Student: The target is bacterial 6-carboxy-5,6,7,8-tetrahydropterin synthase: MKVGIVEHIDSMHSLPGHQKCGVPHGHTYKVEVTMDGPVTNGMVIDFDILKRETRAILKTFDHVNLNTILQYPSCENMCAEIHKNLKERIGSNGEHKLSIRIWEGDGKWAEITE

The starting minibinder is: DEELLRRLAKLARGNREAYEYQLKFYKNNKELMAQLSDEELVEMFAHFPKMRKMLFGTDEYDDDYR

Tutor: All structures and binding outcomes here come from computed predictions, not measurements.

Student: In the binder, Asn28 in helix 2 touches target Val64 and hydrogen-bonds to the His63 backbone, while Glu43 in helix 3 has no steady contact. Does N28K with E43H give the target a stronger partner?

Tutor: Yes, a stronger predicted partner, which becomes the parent. Lys28 lies against target His63 and bonds to the Asp62 backbone, and His43 grazes Val23, Pro24 and His25. Lysine's reach may help, but either change could be responsible.

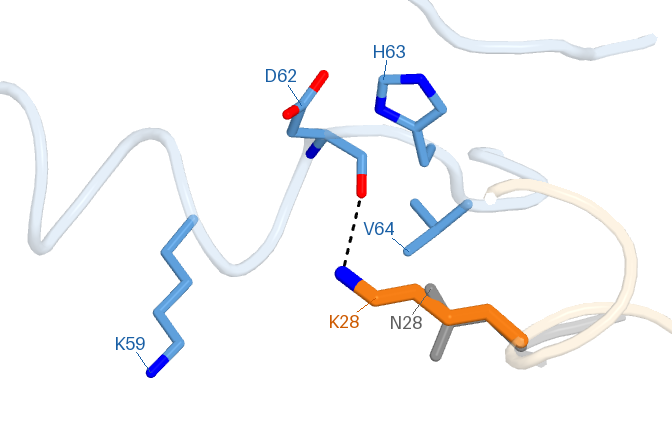
Binder change N28K near target Lys59, Asp62, His63 and Val64, with the old side chain gray, the new one orange and target residues blue. Only one of the repeated predictions is pictured each time, with dashes for its possible hydrogen bonds; the text counts only contacts that most of the models share.

Student: The binder's tail residue Asp63 forms a salt bridge and a backbone bond with target Lys108. What happens with D63N plus K28R?

Tutor: Predicted binding stays about level, so the parent stands. Arg28 bonds to the target backbone at Lys59 and Asp62. Asn63 trades the salt bridge for hydrogen bonds to Lys108 and Asp106. Gains and losses may cancel.

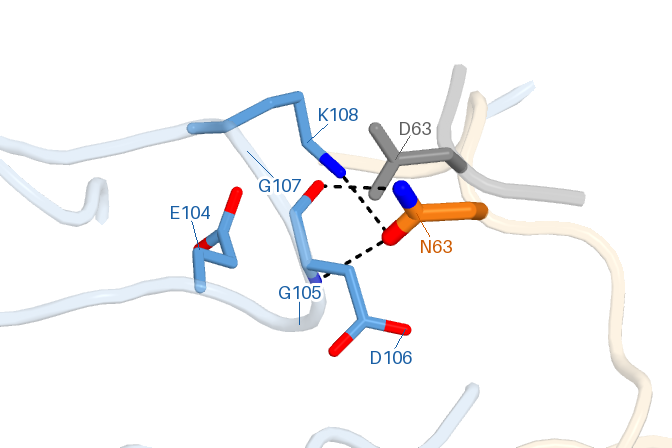
D63N beside target Asp106, Gly107 and Lys108.

Student: Binder Asn29, in helix 2, touches target Met12 and Val64 and bonds to the backbone of His63 and Asn65. Is N29H an improvement?

Tutor: No, a predicted step backward. Histidine keeps most of those contacts but loses the His63 bond, and neighboring Lys28 lets go of target Asp62 and His63. The ring probably fits this loop less well than a small amide.

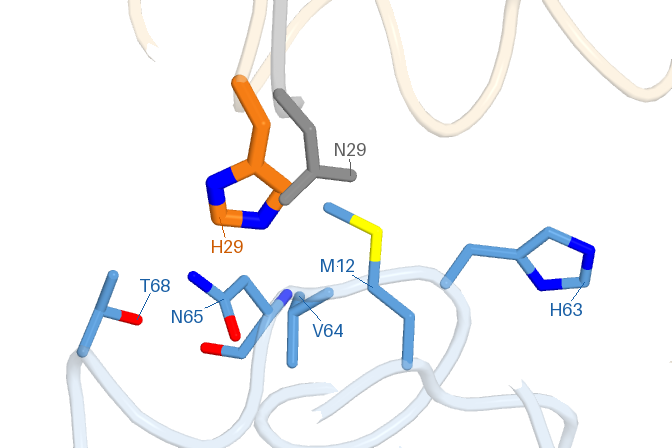
N29H near target Met12, His63, Val64 and Asn65.

Student: Binder Phe25, in helix 2, covers target Asp10, Ser11, Met12 and His63. Phe48, in the loop after helix 3, covers Asp10, Ser11, Gly26 and His27. Does F25I with F48W help or hurt?

Tutor: It hurts the prediction badly. Ile25 reaches only Met12, whereas Trp48 keeps the old contacts and adds bonds to the target backbone. That suggests lost packing at 25, though tryptophan's bulk could also be costly.

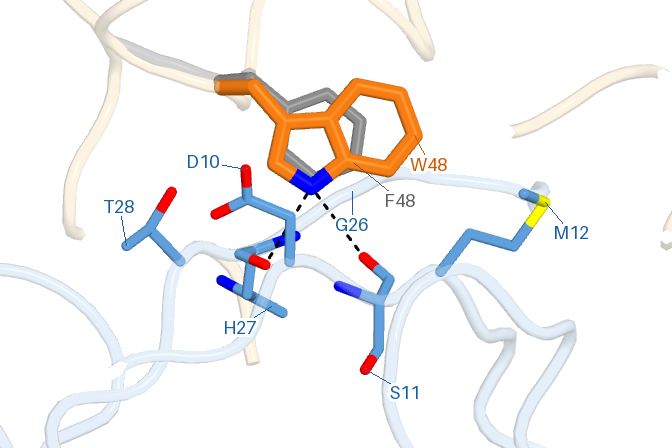
F48W against target Asp10, Ser11, Met12, Gly26 and His27.

Student: Binder Met44, in helix 3, touches target Met12 and His25 and makes a backbone bond with Gly26. Does M44I make a stronger partner?

Tutor: Yes, it is predicted to, and it becomes the parent. Ile44 sits against Met12, Pro24 and His25, though the Gly26 bond goes and binder Leu36 leaves Pro24. A stiffer, branched side chain may suit this largely nonpolar patch.

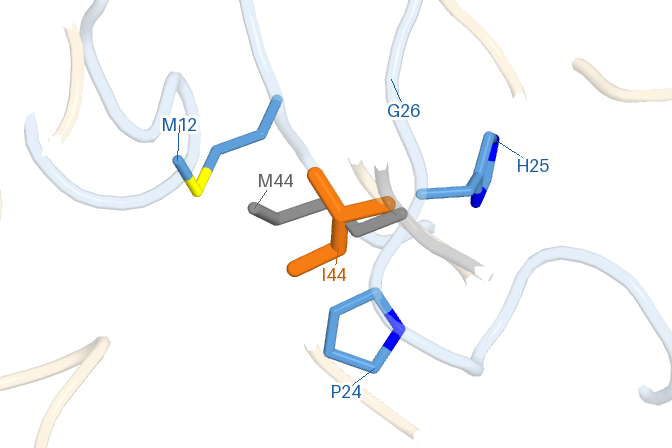
M44I among target Met12, Pro24, His25 and Gly26.

Student: Binder His47 rests on target His25 and Gly26, next to Phe48. What happens with H47Q and F48M?

Tutor: Predicted binding deteriorates sharply. Both new residues touch only Gly26. Glycine leaves the strand's backbone exposed, and flat rings probably cover it better than flexible chains, though the two changes can't be separated.

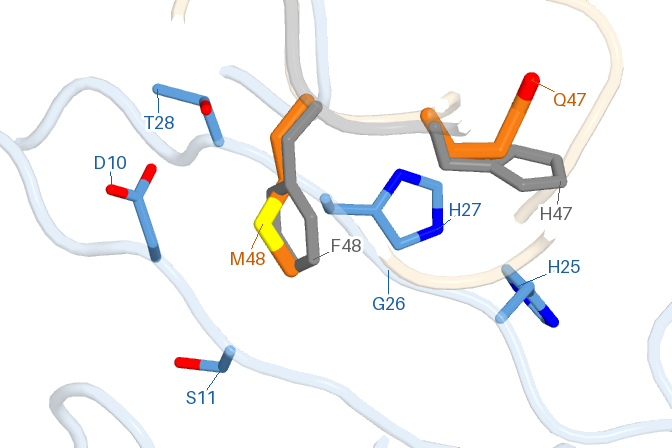
F48M and H47Q near target Asp10, Ser11, His25, Gly26 and His27.

Student: Is F25L alone an improvement, at the binder ring spanning target Asp10 to Met12 and His63?

Tutor: No, the prediction is a step backward. Leucine keeps Met12 and His63 but misses Asp10 and Ser11. Being hydrophobic seems insufficient here without the ring's breadth.

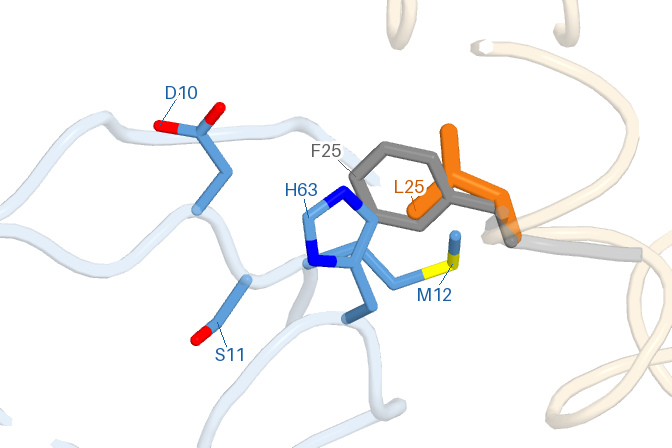
F25L near target Asp10, Ser11, Met12 and His63.

Student: Binder His43 only skims target Val23 to His25, while Phe48 lies across the strands. Does H43N with F48L help or hurt?

Tutor: It hurts predicted binding. Asn43 gains a bond to the target's Pro24 backbone, but Leu48 misses Ser11 and binder His47 loses His25. Thinner coverage of the strands is one plausible cause.

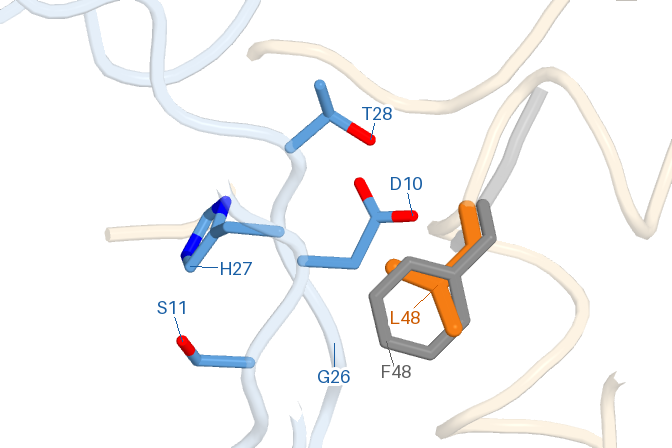
F48L near target Asp10, Ser11, Gly26 and His27.

Student: Binder Asn29 holds the target's His63 to Asn65 loop, and Pro49, in helix 4, brushes target Thr28. Do N29Q and P49H make a stronger partner?

Tutor: No, a far weaker one in the prediction, with no reliable placement on the target. Glutamine may be too long for asparagine's bonds, or losing proline may alter the turn beside Phe48.

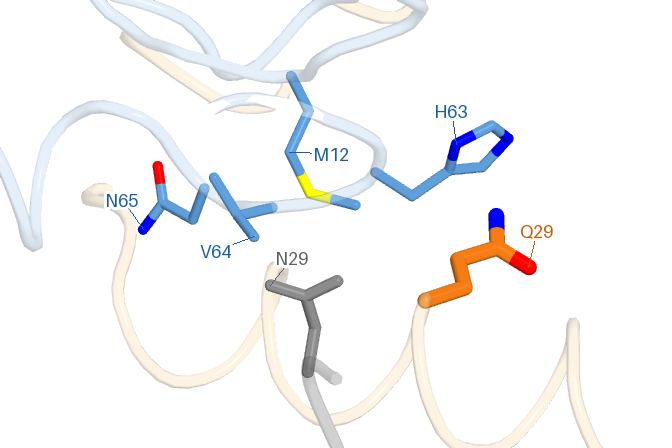
N29Q laid onto the parent's pose, near target Met12, His63, Val64 and Asn65.

Student: Asp64, in the binder's tail, is only marginally in contact with target Lys20. What happens with D64N?

Tutor: Binding is expected to stay about level, and the parent is kept. Asn64 is just as peripheral, so the charge probably contributes little.

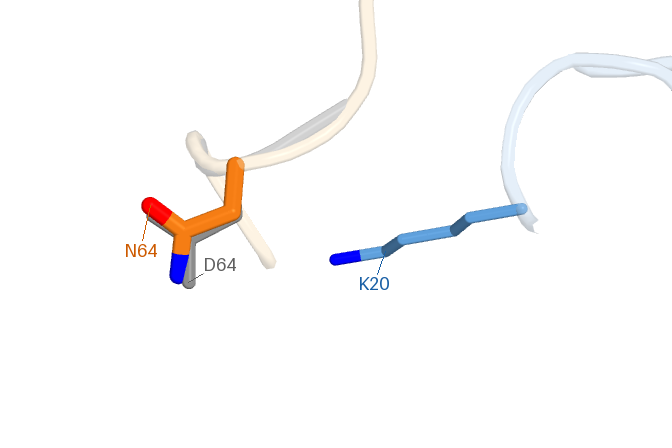
D64N near target Lys20.

Student: Binder Leu32, in helix 2, touches target Asn65. Is L32E an improvement when paired with F48A, at the ring over Gly26 and His27?

Tutor: No, a large predicted step backward. Glu32 adds a hydrogen bond to Asn65, but Ala48 only just reaches target Asp10 and Thr28. The missing ring is a likely cause, although the new charge may contribute.

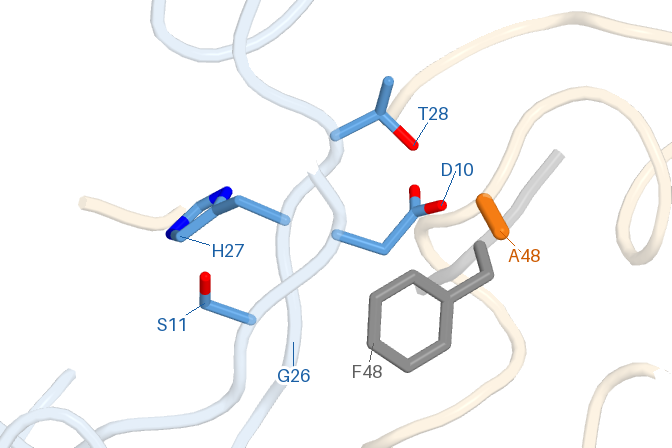
F48A near target Asp10, Gly26, His27 and Thr28.

Student: Tyr65, in the binder's tail, lies against target Lys20 and His25 and makes a backbone bond to Lys108. Does Y65R help or hurt together with F25P, at the ring over Met12?

Tutor: It hurts greatly, and the predicted complex has no trustworthy arrangement. Proline removes that ring and could disrupt helix 2, while arginine brings positive charge near Lys20. Either might be enough.

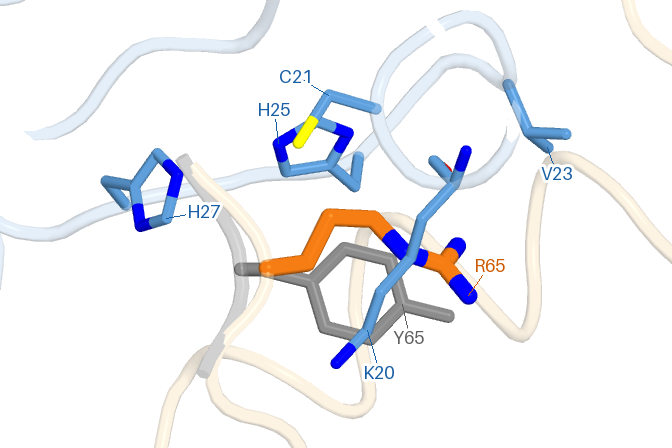
Y65R near target Lys20, Cys21, Val23, His25 and His27.

Student: In the binder's helix 2, Tyr21 hydrogen-bonds to target Asp10, and Leu32 touches only Asn65. Does Y21F with L32F make a stronger partner?

Tutor: Yes, a stronger predicted partner and the new parent. Phe21 rests against Asp10 without the bond. Phe32 extends to Met12 and Pro24 as well as Asn65, and binder Met33 also meets Met12. Fuller burial of that nonpolar patch may explain it, but neither change appears alone.

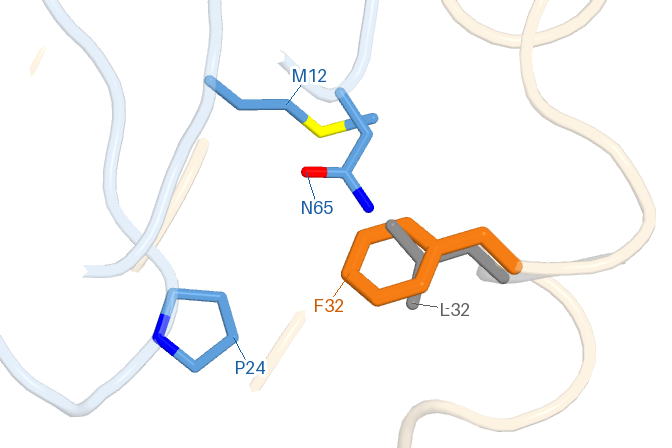
L32F among target Met12, Pro24 and Asn65.

Student: Binder Gln22, in helix 2, and Glu39, in helix 3, have no lasting target contact. What happens with Q22M and E39A?

Tutor: Predicted binding stays about level, so neither is kept. Both remain off the interface. A salt bridge appears between binder Lys50 and target Asp10, without evident benefit.

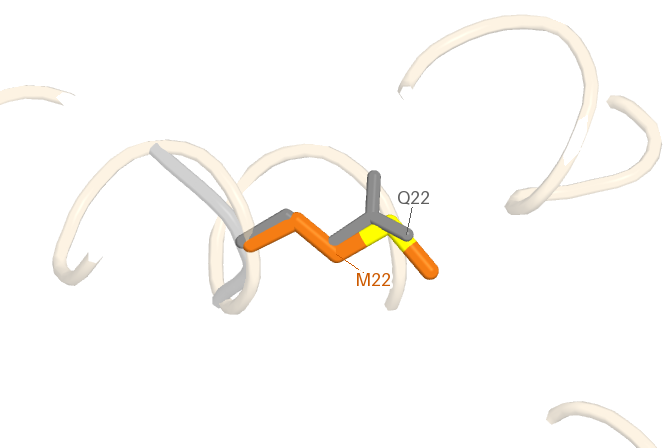
Q22M, with no target residue close enough to draw.

Student: Binder Lys10, in helix 1, also sits clear of the target. Is K10R an improvement?

Tutor: No, it's predicted to be on par. Arginine keeps the charge and finds no steady partner on the target either.

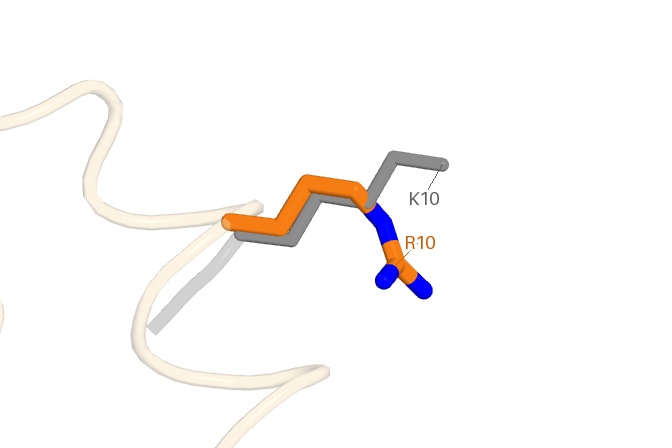
K10R, with no target residue nearby.

Student: Binder Lys53, in helix 4, makes no consistent contact. Does K53R help or hurt?

Tutor: Neither, by the prediction, and the parent stays. Arg53 likewise remains out of contact, which probably explains it.

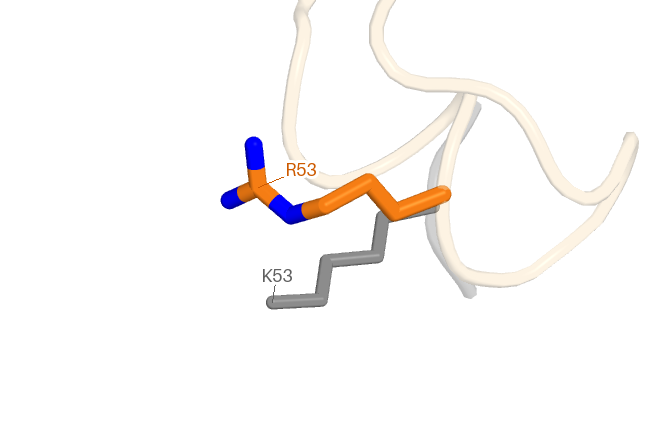
K53R, with no target residue in range.

Student: Binder Phe25 touches the target's acidic Asp10, along with Ser11, Met12 and His63. Does F25K make a stronger partner?

Tutor: No, a far weaker predicted one, with no dependable binding position. Lysine could in principle pair with Asp10, but it gives up the broad ring and probably places a charge against nonpolar Met12.

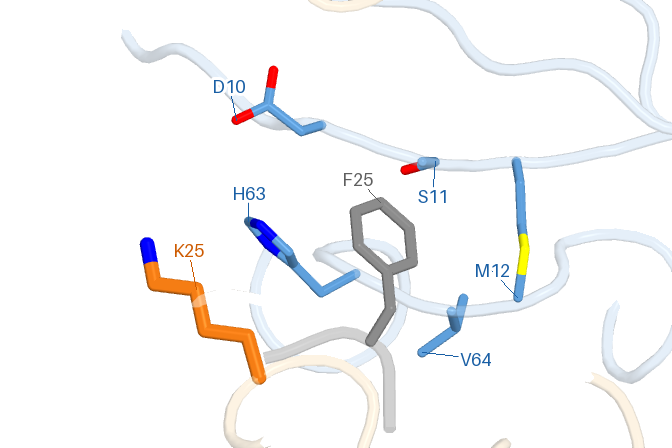
F25K laid onto the parent's pose, near target Asp10, Ser11, Met12, His63 and Val64.

Student: Which design is best overall?

Tutor: The one carrying Y21F, N28K, L32F, E43H and M44I. It is predicted to bind far better than the start, with a confidently modelled interface. Its sequence is: DEELLRRLAKLARGNREAYEFQLKFYKKNKEFMAQLSDEELVHIFAHFPKMRKMLFGTDEYDDDYR

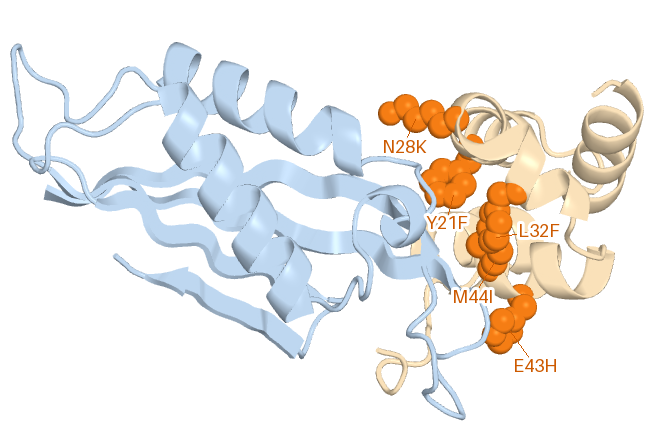
The whole final complex, with the target pale blue, the binder pale orange and side chains that differ from the start as orange spheres.

Student: What does this target want from a binder?

Tutor: The predictions favor nonpolar coverage of its strands and the patch around Met12 and Pro24. That means phenylalanine at binder position 25 and isoleucine at 44. Phe48 and His47 look worth keeping over target Gly26, and Phe21 and Phe32 worth adding, though all were changed only in pairs.

Along the target's Lys59 to Asn65 stretch, they favor hydrogen bonds to the backbone, from a compact asparagine at binder position 29 and probably a long, basic residue at 28. The binder's tail supplies salt bridges in the final model: Asp62 to target Lys20, Asp63 to Lys108, and Arg66 to Glu76 and Glu104. Of these, only Asp63 was varied, and it may be replaceable.

The predictions argue against smaller or charged residues at binder position 25, larger ones at 29, and giving up the ring at 48 even when a hydrogen bond is gained elsewhere. Changes away from the interface bring no clear predicted gain.